Computational notebook: nanobody mutations against a YceI-like domain protein from Shimia

Target, the lipid/polyisoprenoid-binding YceI-like domain-containing protein from Shimia: MKKWIVAALFLSFVLPVNAQESGALTGEFDGTAVSFELMPSQTDHRGNPDFGSVSMAFKMDIEGSDLKIFFIGFNLMGGKAETPEARMSITRVDSFVARPDETFSVVVQEASKQDDLLFLKGTISLNADFSNDFGRTLDASRSHAFEGAFEAKVGGL
Starting binder, a nanobody, numbered sequentially along the chain: DVQLVESGGGLVQPGGSLRLSCAASGRTSDIYATGWFRQAPGKEREFVVAILRDGSTKDAVSLEGRFTISRDNAKNTVYLQINSLRPEDTAVYYCASGYNLGFLLLKYDILYAYWGQGTLVTVSS

Co-folded model of the target and the binder:
Amino acid sequence: MKKWIVAALFLSFVLPVNAQESGALTGEFDGTAVSFELMPSQTDHRGNPDFGSVSMAFKMDIEGSDLKIFFIGFNLMGGKAETPEARMSITRVDSFVARPDETFSVVVQEASKQDDLLFLKGTISLNADFSNDFGRTLDASRSHAFEGAFEAKVGGL
Amino acid sequence: DVQLVESGGGLVQPGGSLRLSCAASGRTSDIYATGWFRQAPGKEREFVVAILRDGSTKDAVSLEGRFTISRDNAKNTVYLQINSLRPEDTAVYYCASGYNLGFLLLKYDILYAYWGQGTLVTVSS
């Protein structure tokens, strides 16, 4: 099992807790198993598990697909995810935008902060609709489904 | 389809204030978000502040509340008020507009559809 967070844990937690940001988003993309690595320079949080926010970006590497980055954002309120949003980008112009309906769910299973590093574990499910105009108009006849889990150490702003 | 024009940049002394304007024209009815970004010489472009259609705002925490965004819907213009200016605020300031951008994705510049040409702010004695 190739988990980036597991590799970071094996790098010795006897070191300072802010030593390394890392993470993975694993699951099924249109029914196919995938694992995407966190992009630390494009990921951050504010606040704490009781009152904060999280913005994560994962590098997409799907054979036969030109999708590049999976963006996921949500607020943290009392340890729960609120007001989630997500987008899978190909270019600035072309993307798939998470449908804002009951099929879009983010569930935080663990959230704890030590110094400036937020440890997160949770699940996400969504359907995302195609846009070829910067997300202005959405084509629900062209969509992708994702169901999976994230596990990440997210640095602070 | 949308044209953004920044104005109001210039030379200011440390501790001063400046108000930038971003006038939007064209097909503006679908815009969900308007944001300000800046790029200092030799640095990557960074998020400053944004305002959503519903009036909610998000700013970069590192700017310590010195940057305030507001909107005049009658003029299709968004303003950036910069207070307590510091030399490190010297940069080209860009406004940008985006569709279907919610609060948590506002910091990602690649998600914004249209960009102005920028206005230079220089802070020096």

Every structure and every change in binding described here was computed, not measured in a laboratory.

1. Trial 1 put threonine in place of Tyr108, in CDR3. In the starting design, the Tyr108 side chain hydrogen-bonded to the backbone of the target's Gln42 and packed against the target's Gln42, Ser55 and Phe71. Adding threonine here was predicted to make binding weaker, by a plain margin, so Tyr108 stayed. The model gave Thr108 no reliable placement. Threonine is smaller and has no aromatic ring, so it probably could not cover the same surface.

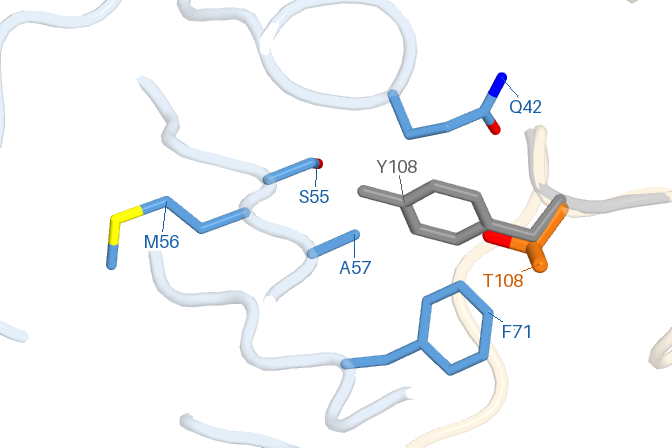
Threonine in place of Tyr108, laid onto the earlier design's pose, with the old side chain gray, the new one orange and the target's residues, including Gln42, Ser55 and Phe71, blue. In every panel, a dashed line is a polar contact in that particular model; the description keeps to bonds found in a majority of the models.

2. Trial 2 put isoleucine in place of Leu105, in CDR3. Leu105 packed on the target's Phe71 and Glu85, and its backbone hydrogen-bonded to Glu85. The short version for isoleucine at 105: likely much worse binding. The mutation was dropped. Ile105 could not be placed with confidence. The two side chains are equally greasy and equal in size, so the difference in their branching may be what mattered; the contacts alone do not settle it.

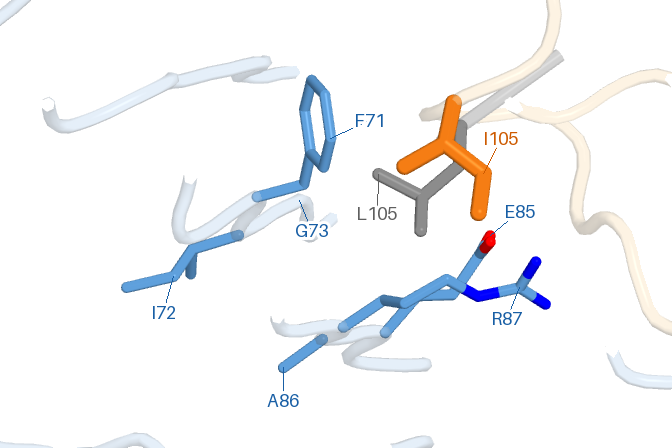
Isoleucine in place of Leu105, near the target's Phe71, Gly73, Glu85 and Arg87.

3. Trial 3 put lysine in place of Arg27, in CDR1. Arg27 packed on the target's Arg136, although both carry positive charge. Lysine in place of Arg27, against the target: no clear effect predicted. The best design so far therefore kept Arg27. Lys27 held no lasting contact with the target. Since lysine keeps the positive charge, any repulsion from Arg136 was probably not relieved, and the lost packing seems to have been worth little.

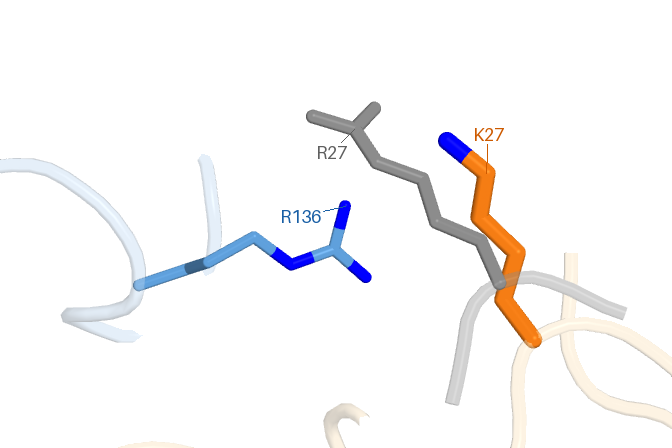
Lysine in place of Arg27, near the target's Arg136.

4. Trial 4 put leucine in place of Ala113, in CDR3. The backbone of Ala113 hydrogen-bonded to the target's Arg92, and its small side chain packed on the target's Phe134. What leucine did to binding, by prediction, was weaken it greatly, and Ala113 was retained. The model was unsure where Leu113 belonged. The likely reason is bulk: leucine is much larger than alanine and may not have fitted against the target here.

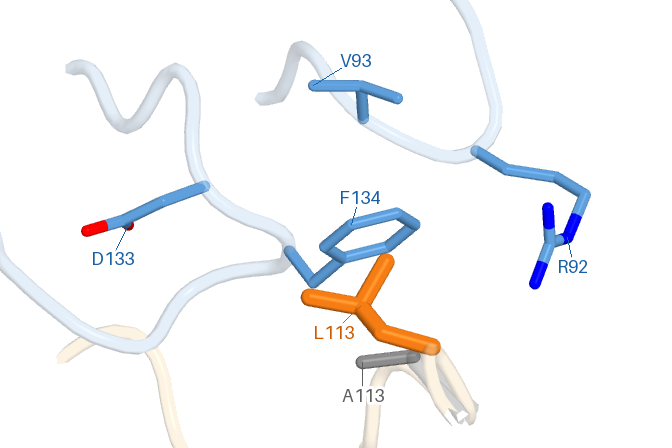
Leucine in place of Ala113, laid onto the earlier design's pose, near the target's Arg92 and Phe134.

5. Trial 5 combined two CDR3 mutations: histidine in place of Tyr99 and tyrosine in place of Leu111. The backbone of Tyr99 hydrogen-bonded to the target's Arg87, while its ring packed on the target's Phe134 and Arg136. Leu111 packed on the target's Phe71. Adding the pair was expected to make binding far weaker, and neither was kept. Neither new residue settled into a dependable position. Tyrosine would have brought a polar hydroxyl to a greasy contact, which may have hurt, but the trial cannot divide the blame.

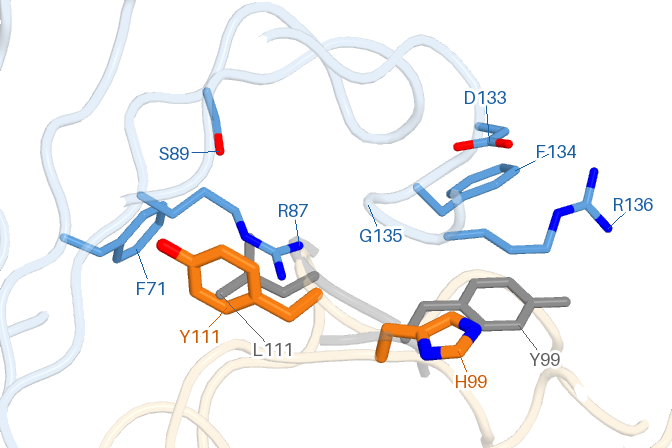
Histidine in place of Tyr99 and tyrosine in place of Leu111, laid onto the earlier design's pose, near the target's Phe71, Arg87, Phe134 and Arg136.

6. Trial 6 paired threonine in place of Tyr99 with methionine in place of Asn100, both in CDR3. Tyr99 made the contacts described in trial 5. Asn100 hydrogen-bonded through its backbone to the target's Arg87 and through its side chain to the backbone of the target's Gly135, on which it also packed. The short version for the pair: likely far worse binding. Both were discarded. The model lost its confident view of both positions. Methionine is a poor substitute for asparagine's polar side chain, a plausible part of the loss, though the two effects were not separated.

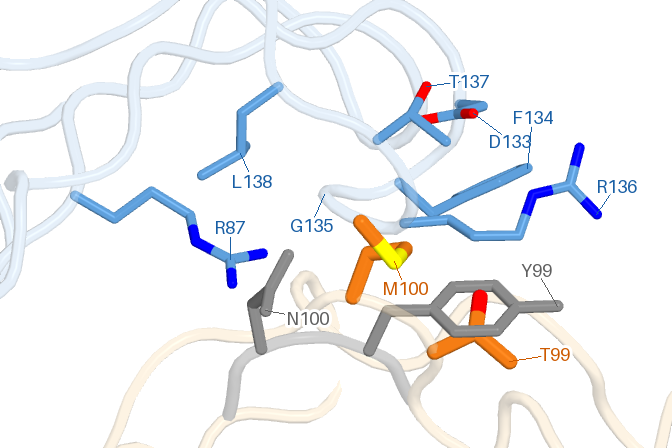
Threonine in place of Tyr99 and methionine in place of Asn100, laid onto the earlier design's pose, near the target's Arg87, Phe134, Gly135 and Arg136.

7. Trial 7 put phenylalanine in place of Leu111, which packed on the target's Phe71. Phenylalanine in place of Leu111, against the target: favorable, by prediction, and plainly so. It was carried forward. Phe111 packed on both Phe71 and Arg87 of the target. Nearby, Leu105 of the binder moved its packing from Phe71 to Arg87, and the binder's Asp30 lost its packing on Arg136. The larger, aromatic side chain probably covered more of the target.

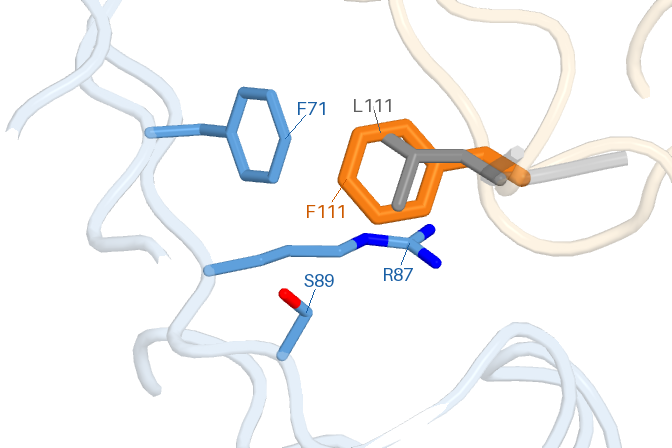
Phenylalanine in place of Leu111, near the target's Phe71 and Arg87.

8. Trial 8 paired aspartate in place of Asn100 with leucine in place of Tyr108. Asn100 still bonded to the target's Arg87 and Gly135, and Tyr108 still bonded to Gln42 and packed on Gln42, Ser55 and Phe71. What the pair did to predicted binding was weaken it severely, so both original residues remained. No trustworthy placement emerged for either replacement. Leucine has no group to replace tyrosine's side-chain hydrogen bond, which may have contributed, but the share of each mutation is unknown.

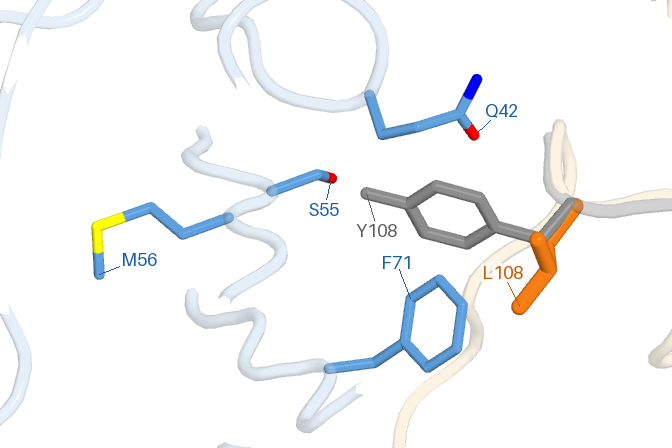
Leucine in place of Tyr108, from the trial that also changed Asn100, laid onto the earlier design's pose near the target's Gln42, Ser55 and Phe71.

9. Trial 9 put tryptophan in place of Asp59, in CDR2. Asp59 formed a salt bridge with the target's Arg46 and a backbone hydrogen bond to the same residue. Adding tryptophan was predicted to make binding weaker, a plain loss, and Asp59 was kept. Trp59 found no stable contact with the target, although the binder's Asp30 regained its packing on Arg136. Tryptophan is uncharged, so the loss of the attraction to Arg46 is the likely cause.

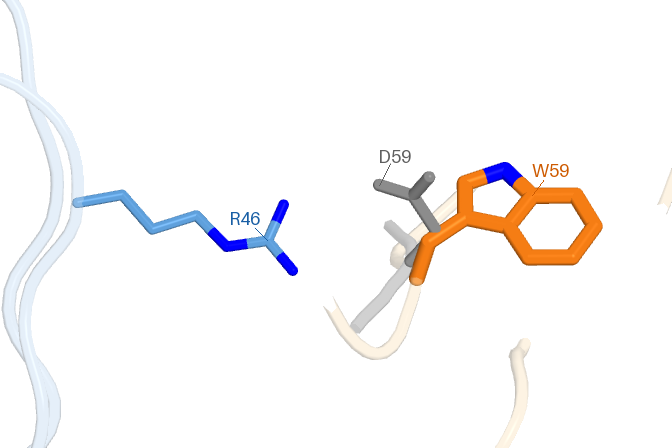
Tryptophan in place of Asp59, near the target's Arg46.

10. Trial 10 combined arginine in place of Lys58, in CDR2, with proline in place of Leu104, in CDR3. Lys58 made only slight contact with the target's Ser55. Leu104 hydrogen-bonded through its backbone to the target's Ser55 and Glu85 and packed on Gly73, Phe74 and Glu85. The short version for the pair: likely better binding, by a plain margin. Both were carried forward. Arg58 formed a salt bridge with the target's Asp44 and a hydrogen bond to Ser55, despite lying near the like-charged Arg46. Pro104 kept its contacts with Ser55, Gly73 and Phe74 but lost those with Glu85. The binder's Phe103 also lost its backbone bond to Glu85, and Ile110 its packing on Arg92. The new salt bridge may explain the gain, but proline's share was not isolated.

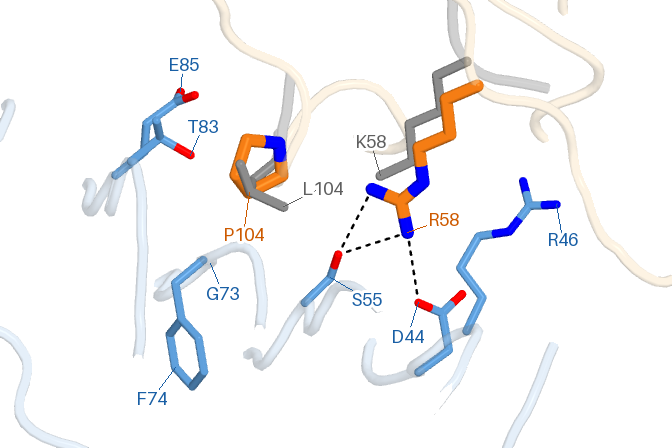
Arginine in place of Lys58 and proline in place of Leu104, near the target's Asp44, Arg46, Ser55, Gly73, Phe74 and Glu85.

11. Trial 11 paired tryptophan in place of Phe111 with glutamine in place of Ala113. Phe111 packed on the target's Phe71 and Arg87, and Ala113 on the target's Phe134. The pair, against the target: strongly unfavorable, by prediction. Phe111 and Ala113 stayed. Both new side chains were left without a confident position. Each is larger than the one it replaced, so crowding is a reasonable guess, with no way to say which mattered more.

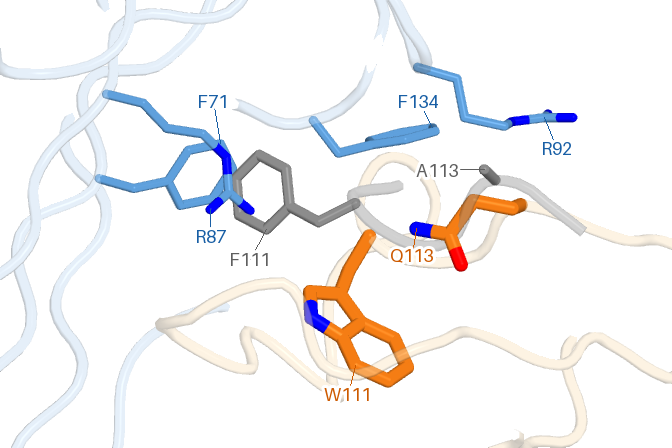
Tryptophan in place of Phe111 and glutamine in place of Ala113, near the target's Phe71, Arg87, Arg92 and Phe134.

12. Trial 12 paired serine in place of Tyr99 with valine in place of Ile110, both in CDR3. By then Tyr99 packed on the target's Arg136, and Ile110 on the target's Phe71. What the pair did to binding, according to the model, was weaken it plainly, and it was not adopted. Ser99 and Val110 kept only marginal contacts with the target. A new hydrogen bond from the binder's Tyr114 to Arg136 did not make up for this. Both replacements are smaller, and the lost packing probably counted, though their effects remain joined.

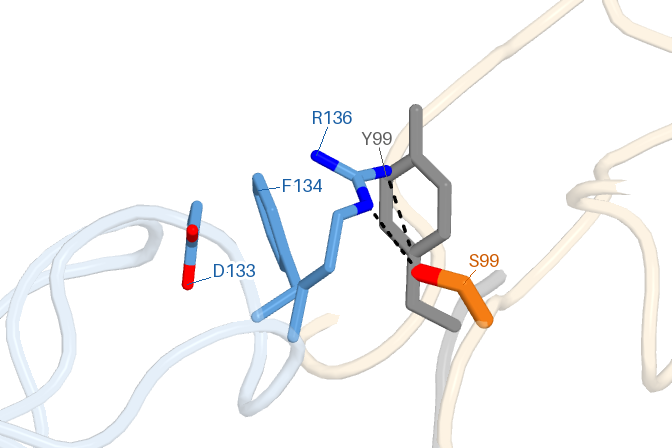
Serine in place of Tyr99, from the trial that also changed Ile110, near the target's Asp133, Phe134 and Arg136.

13. Trial 13 paired glutamine in place of Asp30, in CDR1, with lysine in place of Gly102, in CDR3. Asp30 formed a salt bridge with the target's Arg136, and the backbone of Gly102 hydrogen-bonded to the target's Glu85. Adding the pair was expected to make binding far weaker, so both mutations were left out. The model could not position either residue reliably. Glutamine has no charge with which to hold Arg136, a probable cost. Lysine's charge is opposite to that of Glu85, yet it brought no visible rescue.

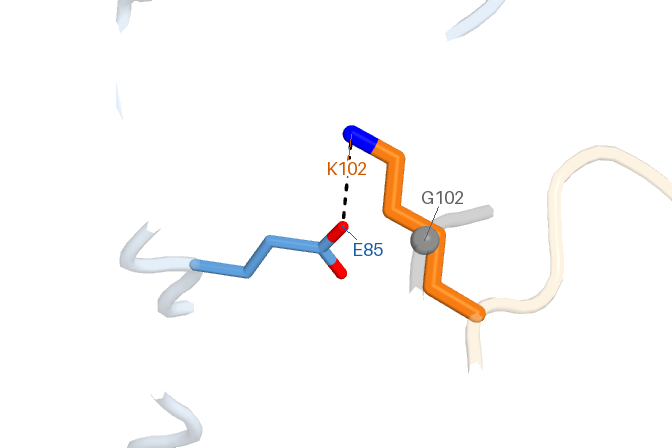
Lysine in place of Gly102, from the trial that also changed Asp30, near the target's Glu85.

14. Trial 14 paired phenylalanine in place of Leu101 with isoleucine in place of Leu105. Leu101 only grazed the target's Glu85 and Arg87, while Leu105 packed on Glu85. The short version for the pair: likely much worse binding. Both leucines remained. Neither replacement had a clear place in the model. Isoleucine at 105 had already been predicted to do great harm alone in trial 2, so it may account for much of this loss; phenylalanine at 101 was never tested alone.

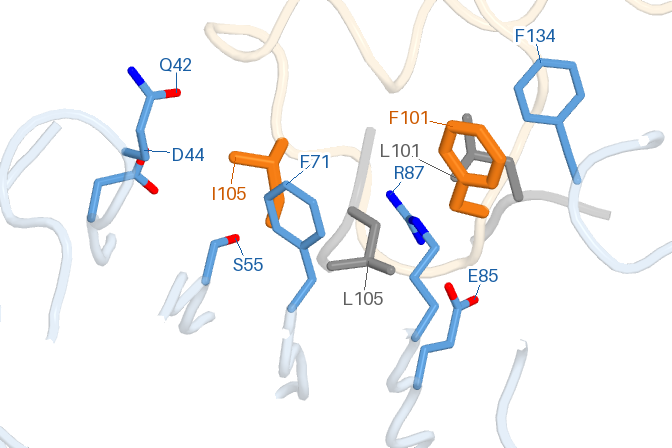
Phenylalanine in place of Leu101 and isoleucine in place of Leu105, near the target's Ser55, Phe71, Glu85 and Arg87.

15. Trial 15 paired leucine in place of Phe111, a return to the starting residue, with histidine in place of Tyr112. Phe111 packed on the target's Phe71 and Arg87, and the backbone of Tyr112 hydrogen-bonded to the target's Arg92. The pair, against the target: strongly unfavorable, by prediction. Phe111 and Tyr112 were kept. The poses of both new residues were uncertain. Giving up the aromatic ring at 111 fits a loss, but the known contacts do not explain its size or reveal what histidine did.

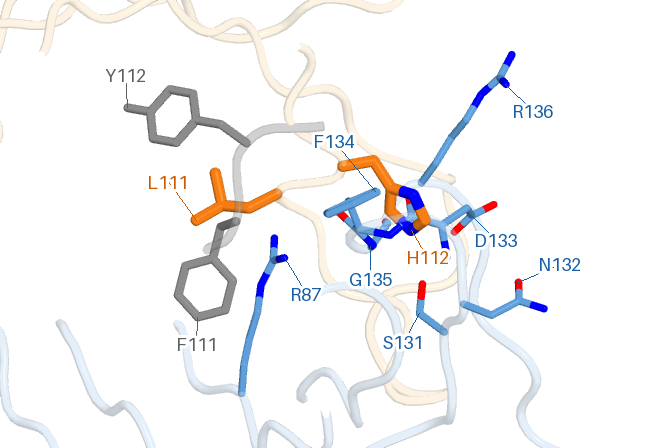
Leucine in place of Phe111 and histidine in place of Tyr112, laid onto the earlier design's pose, near the target's Arg87, Phe134 and Arg136.

16. Trial 16 paired valine in place of Tyr99 with phenylalanine in place of Leu105. Tyr99 packed on the target's Arg136, and Leu105 on the target's Glu85. What the pair did to predicted binding was strengthen it plainly, and both were carried forward. Val99 still packed on Arg136. Phe105 packed on the target's Phe71, Ile72, Gly73, Glu85, Ala86 and Arg87, while the binder's Val61 lost its packing on Arg46. The broad contact of the larger, aromatic Phe105 is the likelier source of the gain, though valine's part was not tested separately.

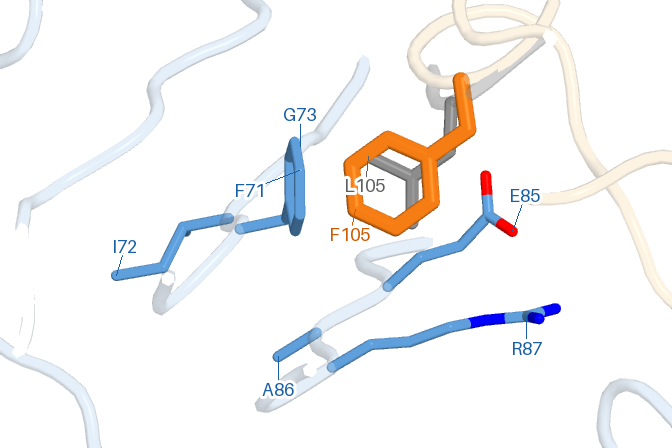
Phenylalanine in place of Leu105, from the trial that also changed Tyr99, near the target's Phe71, Ile72, Gly73, Glu85, Ala86 and Arg87.

17. Trial 17 paired serine in place of Asp30 with tryptophan in place of Tyr108. Asp30 packed on and formed a salt bridge with the target's Arg136. Tyr108 kept its side-chain bond to the backbone of Gln42 and its packing on Gln42, Ser55 and Phe71. Adding the pair was predicted to make binding far weaker, and neither mutation was accepted. Both new residues lacked a confident placement. Serine cannot keep the salt bridge, which probably hurt, but tryptophan's separate effect is unknown.

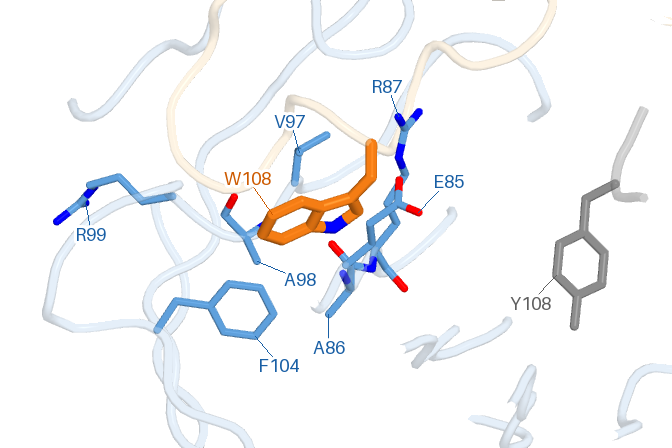
Tryptophan in place of Tyr108, from the trial that also changed Asp30, laid onto the earlier design's pose near the target's Glu85, Ala86 and Arg87.

The overall best was the design from trial 16, predicted to bind far better than the start. It carried Arg58, Val99, Pro104, Phe105 and Phe111.

Final binder: DVQLVESGGGLVQPGGSLRLSCAASGRTSDIYATGWFRQAPGKEREFVVAILRDGSTRDAVSLEGRFTISRDNAKNTVYLQINSLRPEDTAVYYCASGVNLGFPFLKYDIFYAYWGQGTLVTVSS

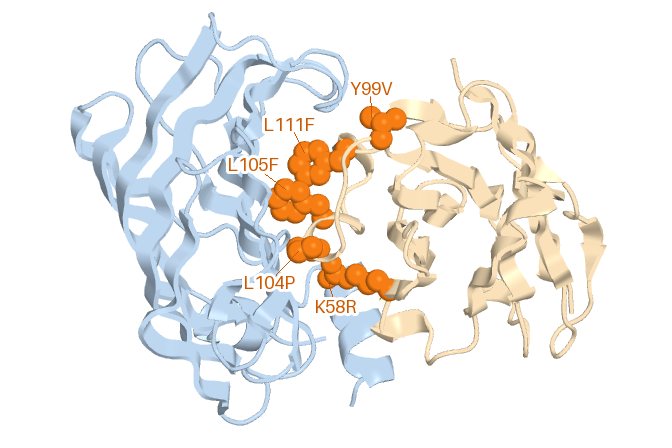
The whole final complex, with the target pale blue, the binder pale orange and the side chains that differ from the start shown as orange spheres.

What this target wants from a binder, as far as the predictions show, is a greasy, largely aromatic CDR3 surface framed by well-placed charges. Around the target's Phe71, they favored phenylalanine at 111 over leucine, a preference isolated in trial 7. Phenylalanine at 105 belonged to a winning pair, whereas isoleucine there did great harm alone. Tyrosine suited 108, where it combined packing with a side-chain hydrogen bond; threonine alone weakened binding, and leucine and tryptophan appeared only in losing pairs.

The charged positions favored partners of opposite sign: Asp59 for the target's Arg46, and probably Asp30 for Arg136 and Arg58 for Asp44, though the last two were tested only in pairs. Lys107 also bridged to Asp44 but was never varied. Arg27 looked replaceable by lysine.

Position 113 favored small alanine over leucine. Asn100 and Gly102 are best left alone, on the weaker evidence of paired losses. At 99, valine came with a gain, while histidine, threonine and serine came with losses, so a compact greasy residue is a reasonable but unproven choice. The predictions advise against removing the acids that face the target's arginines, adding bulk at 113, or assuming that one greasy side chain can stand in for another.